# Minibinder variants against a MazG domain protein

The target was a MazG nucleotide pyrophosphohydrolase domain-containing protein from Gammaproteobacteria.

Target sequence: MKLKHGPALSQAQEIQKNVAKVGFDFETVEDAYTKLEEELDEFKQALKNQNSNEIQDEFGDCLFSLVNVGRKLGISSESSLLSTIHKFRSRFAFIEEQAIKQQRTLEDMTLSEMDELWNQAKRQLKSGEKPHAIQHEILEK

Starting minibinder: NKVEEFFDKYADKYSDENLQAIVDAIAMYLDAYEEYGEDAAKYGGDKEFYEEYLSEFGITLDEAMALYEEYLEALQ

This is the structural model for those sequences.
Amino acid sequence: MKLKHGPALSQAQEIQKNVAKVGFDFETVEDAYTKLEEELDEFKQALKNQNSNEIQDEFGDCLFSLVNVGRKLGISSESSLLSTIHKFRSRFAFIEEQAIKQQRTLEDMTLSEMDELWNQAKRQLKSGEKPHAIQHEILEK
Amino acid sequence: NKVEEFFDKYADKYSDENLQAIVDAIAMYLDAYEEYGEDAAKYGGDKEFYEEYLSEFGITLDEAMALYEEYLEALQ
């Protein structure tokens, strides 16, 4: 099955949609969520085994399973993560501006001071709270 | 419906997932300017970031803006 070129989260969701068209899918969101829980348990085992390749592989499986839960909920995983990235960048820019106003550098600030500024940014900025288009899966099969 | 027609129109070039991500990225870009005006680039609305992000889909910012306008029309 050929995928369109694009970011990995978008490709993961694309392939899941394509295989679902031929019946390879979970019946319910709850079933997909149970699979995610199984992958998280395997990831915990990989951490206990301290095997770098296992850890990398199981982390990827966790991501793929979470995308699948999102897909069955009608969520675009790519857009959801981009929104979180945007929110993070906006709040961190607030910290940078506050450092400039205080005539400091970020290197002069403690983690605790930056955490306080982060919390202030959460109260003052709304940039990450915009509505996002929710991707609705075509239910007709 | 008009939204399905929009996605079908571009299905040869973009998966539904990619096209949704493209139009949502433009929405985020434009909303930063609505909220912050001249300061948008400082607070996550910088043009270069979105140009680089959109390049992963093989689309320029100007092309994505045109797609977004079509998408908004389909939502009406």

All structures and binding effects here were predicted by computation, and none was measured in a laboratory.

## 1. L30E+L75A

Neither L30, in binder helix 2, nor L75, in helix 4, kept up any contact with the target. With L30E+L75A, predicted affinity increased over the starting design, and this variant became the current lead. The new residues also stayed clear of the target, so the contacts did not explain the gain.

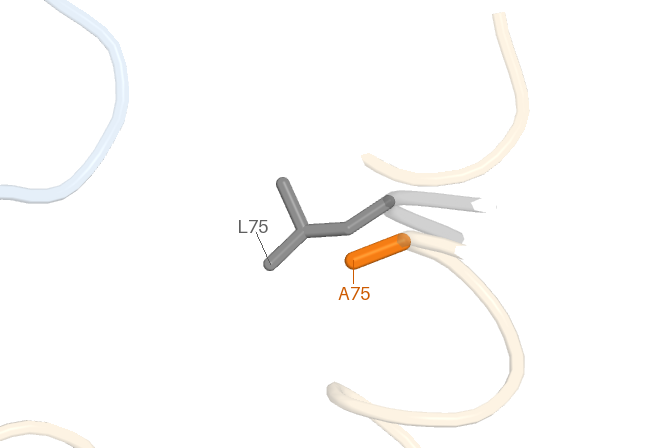
L75A, with no target residue near enough to draw; close-ups show old side chains in gray, new ones in orange and target residues in blue. These views use one predicted model apiece and draw its polar contacts as dashes; a bond that most other predictions lack is treated as absent in the text.

## 2. Y36D+F49A

Y36, in binder helix 2, rested against target L125, and F49, in helix 3, against target L82 and R89. Y36D+F49A seemed to leave predicted affinity far lower, and the current lead was kept. The variant could not be placed on the target reliably. Losing two aromatic rings probably removed much buried surface, though their shares could not be separated.

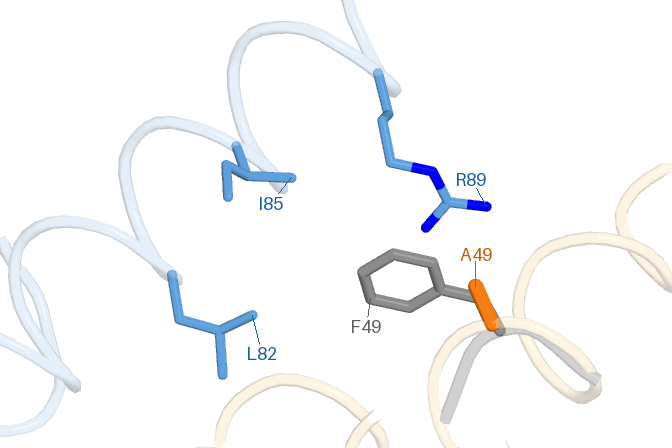
F49A, laid onto the earlier design's pose, with target L82, I85 and R89.

## 3. M28I+Y71A

M28, in binder helix 2, lay against target L82 and S83, while Y71, in helix 4, had no lasting target contact. The M28I+Y71A variant looked like an improvement in predicted binding and became the current lead. I28 kept both contacts and added target H86, binder K42 settled against target E97, and A71 stayed off the interface. The stiffer, branched isoleucine may have fitted this patch better, but neither change was tried alone.

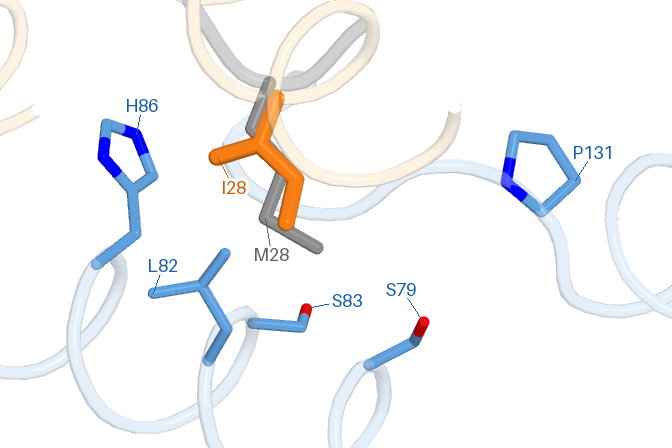
M28I, with target S79, L82, S83, H86 and P131.

## 4. D31H+K42H

D31, in binder helix 2, only grazed target K130, whereas K42, in a loop, lay against target E97 and formed a salt bridge with it. Under D31H+K42H, affinity was expected to decrease, so the current lead stood.

H31 met target P131, but H42 merely brushed target A93. Binder Y43 traded its packing against target E97 for a hydrogen bond, and binder E35 lost its hydrogen bond to the target S127 backbone. Histidine is shorter than lysine and mostly uncharged, so the missing salt bridge was a plausible cost.

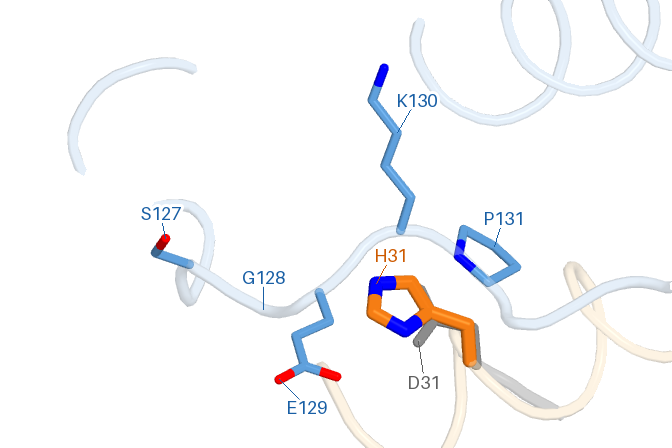
D31H, with target S127, G128, E129, K130 and P131.

## 5. E17D+E56N

E17, in binder helix 2, touched target Q13, E14 and K17, forming a salt bridge with K17 while sitting near the like charge of E14. E56, in helix 3, leaned on target P7. E17D+E56N appeared to leave modelled affinity lower, and neither change was kept.

D17 retained the salt bridge, but both it and binder S15 lost touch with target E14. N56 only skimmed target residues K4 to P7. Both replacements were shorter, and lost packing probably outweighed the relief from charge repulsion.

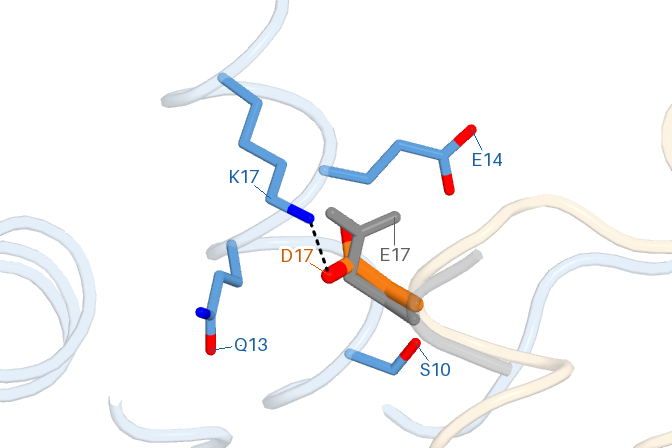
E17D, with target S10, Q13, E14 and K17.

## 6. Q20S+D24Y

In binder helix 2, Q20 lay against target I138 and L139 and hydrogen-bonded to the L139 backbone. D24 touched target S79 and Q135 and hydrogen-bonded to S79. Q20S+D24Y looked like a step backward in the predictions, and the current lead remained.

S20 hardly reached target S79 and I138, while Y24 spread across target S79, S83, Q135 and L139. Both hydrogen bonds disappeared, and the ring's broader contact apparently did not compensate.

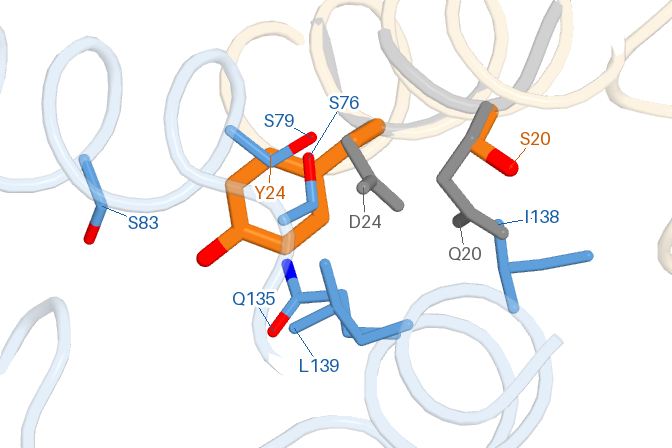
Q20S+D24Y, with target S76, S79, S83, Q135, I138 and L139.

## 7. I28L+F49Y

Binder I28 covered target L82, S83 and H86, and binder F49 met target L82 and R89. With I28L+F49Y, predicted affinity fell, and the variant was dropped. L28 had the same partners as isoleucine, but Y49 kept only R89, and binder Y53 no longer packed against target E78. The added hydroxyl may have drawn the ring away from the nonpolar L82, although leucine's different shape could also have mattered.

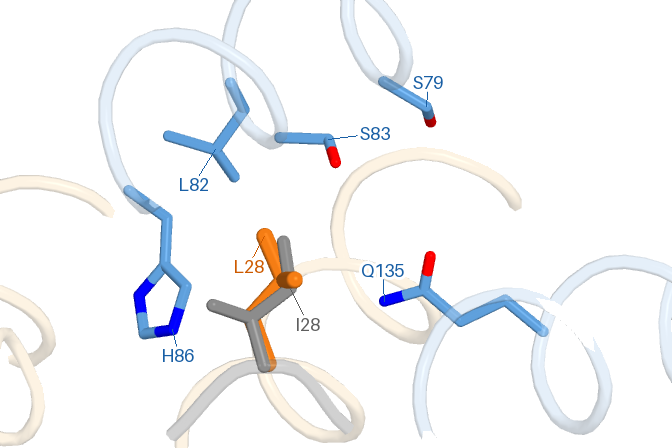
I28L, with target S79, L82, S83, H86 and Q135.

## 8. S15V+F57M

S15, in a binder loop, touched target E14, and F57, in helix 3, sat against target P7. S15V+F57M seemed to leave computed affinity much lower, so the current lead stayed.

Both new residues kept those partners. Elsewhere, binder E17 gained contact with target S10 but lost its salt bridge to target K17, and binder Y43 and Y53 lost packing against target E97 and E78, respectively. Valine may have strained the loop, or methionine may have held proline less well than a flat ring did.

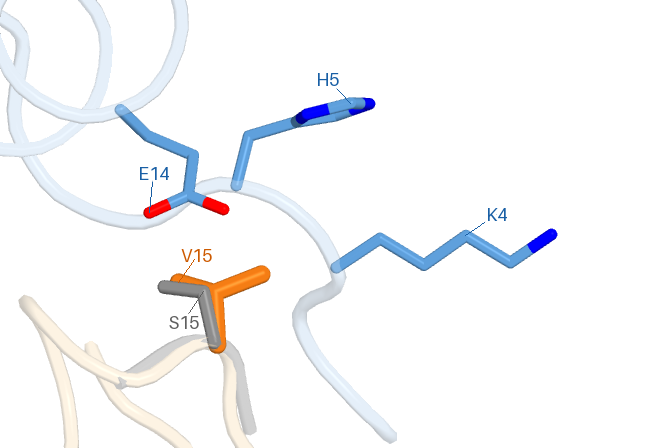
S15V, with target K4, H5 and E14.

## 9. D16S+G44Q

D16, in binder helix 2, formed a salt bridge with target K17, and the backbone of loop residue G44 hydrogen-bonded to target R89. In the predictions, D16S+G44Q looked like a long step backward and was set aside.

S16 offered target K17 only a hydrogen bond, and Q44 made no persistent contact. Binder F49 and Y50 gained contacts, but binder K42 lost packing against target E97, and binder Y43 against target A93 and F94. Glycine allows backbone angles that glutamine disfavors, so the loop may have been distorted, on top of the lost charge pair.

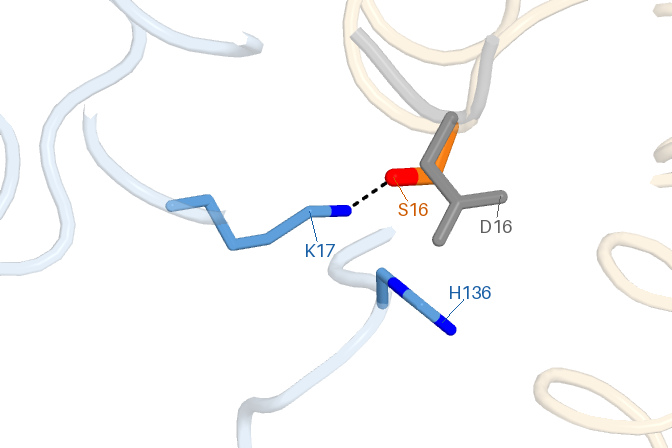
D16S, with target K17 and H136.

## 10. E17L+F49E

Binder E17 touched target Q13 and E14 and paired with the charge of target K17, while binder F49 lay against target L82 and R89. Given E17L+F49E, affinity was expected to decrease sharply, and the current lead held.

L17 touched target Q13, E14 and I138 but lost the salt bridge. E49 left L82 and scarcely met R89, despite their opposite charges. Binder E35 also lost its contacts with target K126. Each change probably mismatched its site, removing a useful charge at one and a nonpolar ring at the other.

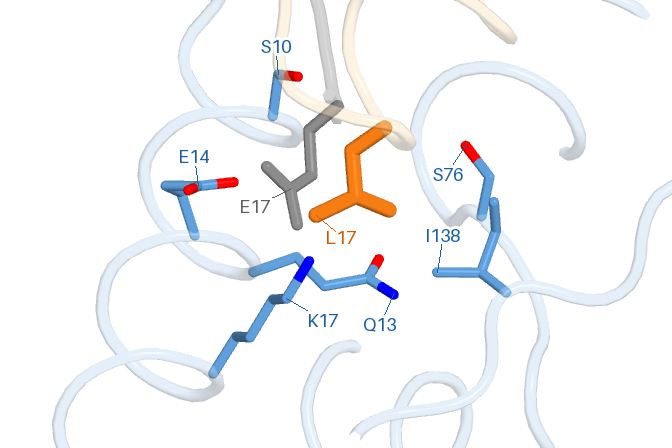
E17L, with target S10, Q13, E14, K17, S76 and I138.

## 11. Y14D

Y14, in a binder loop, made only glancing contact with target K4. Y14D appeared to leave predicted affinity far lower and was not carried forward. D14 touched target L3, and the binder shifted on the target. So light an original contact hardly explained the loss; the tyrosine may have supported the binder's own structure.

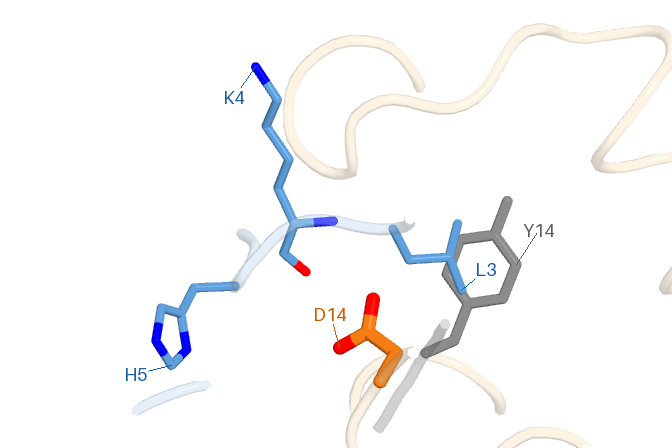
Y14D, with target L3, K4 and H5.

## 12. A25Q+F49L

A25, in binder helix 2, just reached target L82, which binder F49 contacted along with target R89. A25Q+F49L looked like a major setback for modelled binding, and the current lead was retained. No dependable binding position emerged. Glutamine may have crowded the space by L82, or leucine may have failed to fill in for the ring.

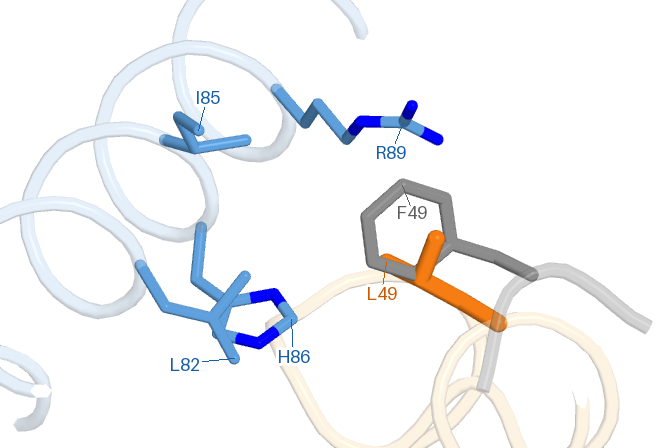
F49L, with target L82, I85, H86 and R89.

## 13. I28H

Binder I28 sat against target L82, S83 and H86. With I28H, predicted affinity dropped steeply, so isoleucine stayed. H28 kept these partners and added target H132, but binder K42 and Y43 lost packing against target E97, as did binder Y53 against target E78. A flat, polar ring probably fitted poorly here and disturbed the wider interface.

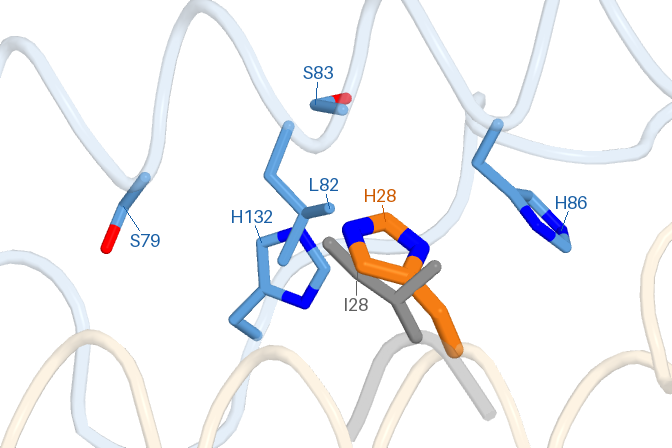
I28H, with target S79, L82, S83, H86 and H132.

## 14. Q20L+A27L

Binder Q20 touched target I138 and L139 and hydrogen-bonded to the L139 backbone, while A27, also in helix 2, had no regular target partner. Q20L+A27L seemed to leave predicted affinity about where it was, and the current lead was not replaced.

L20 met target S76, Q135 and L139, and L27 reached target K130 and P131. This new packing may have offset the loss of the hydrogen bond and of binder Y53's packing against target E78.

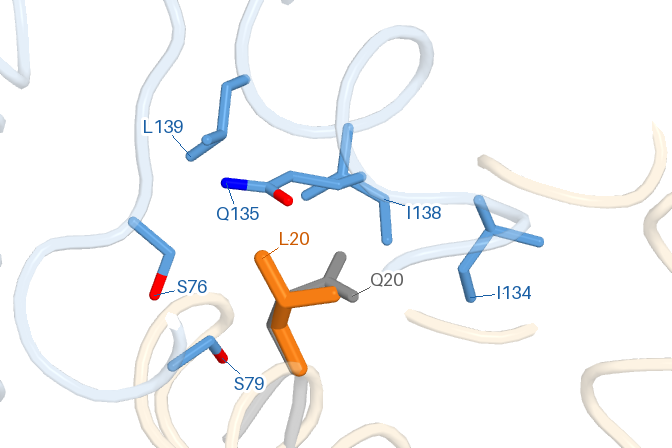
Q20L, with target S76, S79, I134, Q135, I138 and L139.

## 15. E56L

E56, in binder helix 3, rested against target P7. E56L looked like an improvement in computed affinity and became the current lead. L56 touched the same proline. Its nonpolar side chain probably suited that ring better than a carboxylate, which is costly to shield from water.

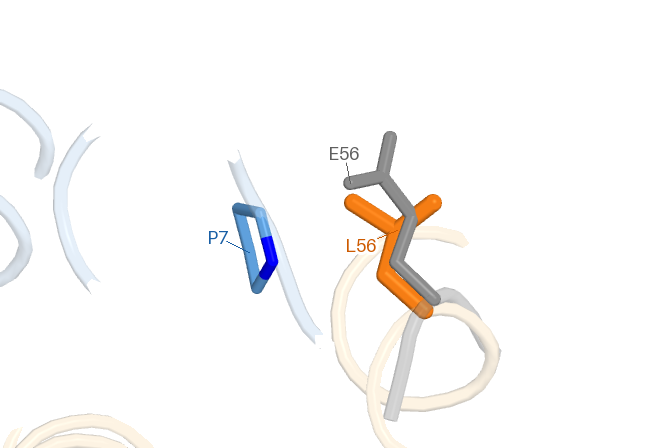
E56L, with target P7.

## 16. F57G

Binder F57 also lay against target P7. Under F57G, affinity was predicted to decrease greatly, and the current lead stood. G57 only brushed target H5 and G6. Despite some new contacts elsewhere, the hydrogen bonds from binder N18 to target S10 and from binder Y36 to target S90 were lost. Removing the ring likely uncovered P7, and glycine may also have loosened the helix.

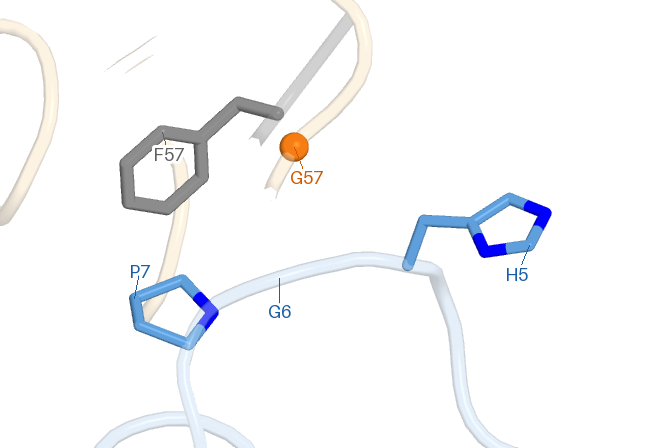
F57G, with target H5, G6 and P7.

## 17. Q20M+F57Y

In the current lead, binder Q20 touched target I138 and L139, and binder F57 touched target P7. Q20M+F57Y appeared to leave modelled affinity much lower and was discarded.

M20 met target I134, Q135 and I138, and Y57 met target G6 and P7. Binder N18 switched its backbone partner from target H5 to K4, while binder A11 and S15 lost their contacts with target K4. The extra hydroxyl may have displaced this target loop, though a contribution from methionine could not be excluded.

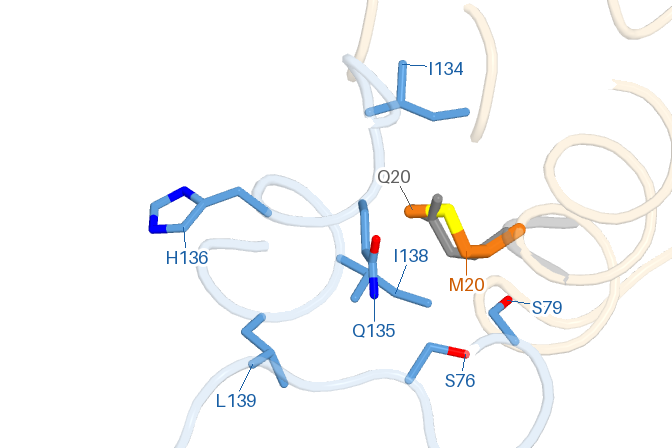
Q20M, with target S76, S79, I134, Q135, H136, I138 and L139.

## 18. N1Y+L56V

N1, the binder's first residue, grazed target K141, and binder L56 lay against target P7. N1Y+L56V looked like a large step backward in predicted binding, and the current lead remained.

Y1 held no target contact. V56 touched target G6 and P7 and made a backbone hydrogen bond to target H5, but binder D31 and Y53 lost packing against target K130 and E78, respectively. The shorter valine may have drawn the target loop in at the expense of fit elsewhere, though it was not tried alone.

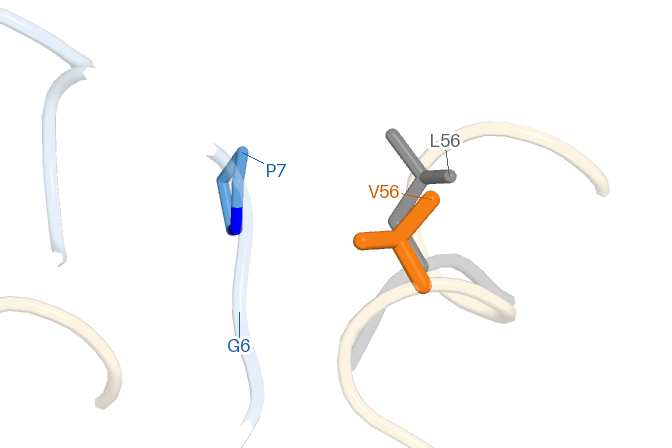
L56V, with target G6 and P7.

## The resulting design

The best design was variant 15, carrying M28I+L30E+E56L+Y71A+L75A. It was predicted to bind far better than the starting design, and its interface was modelled with confidence.

Final sequence: NKVEEFFDKYADKYSDENLQAIVDAIAIYEDAYEEYGEDAAKYGGDKEFYEEYLSLFGITLDEAMALYEEALEAAQ

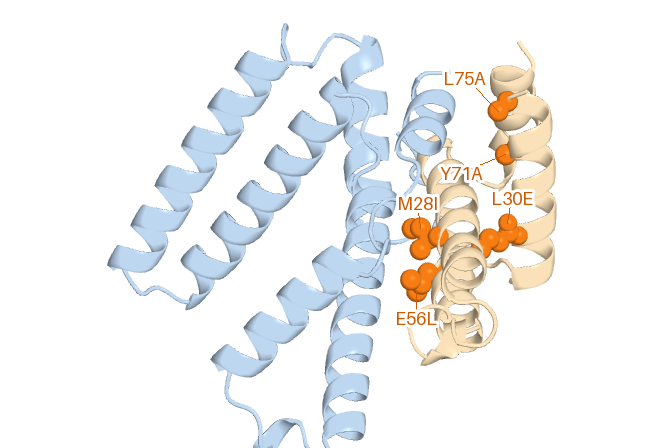
The whole final complex, with the target in pale blue, the binder in pale orange and side chains that differ from the start as orange spheres.

## What the predictions favored for this target

The predictions favored nonpolar cover for target P7 and L82. At P7, that meant binder L56 and F57, each supported by a single-change variant. Around L82, it meant binder I28, F49 and Y53. Every variant replacing F49 fared worse, though each carried a second change.

Polar contacts surrounded these patches. Binder D16 and E17 paired with target K17, binder K42 with target E97, and binder D46 with target R89. Binder N18, D24 and Y36 hydrogen-bonded to target S10, S79 and S90, respectively. Binder G44 offered its backbone to target H86 and R89, beside binder Y43, which covered target A93 and F94.

The predictions argued against histidine at binder position 28, glycine at 57 and aspartate at 14. With less certainty, since those changes came in pairs, they also disfavored breaking the salt bridges, replacing G44 or adding a hydroxyl to either interface phenylalanine. Extra contacts alone did not ensure better predicted binding, and several variants that gained them lost their fit elsewhere.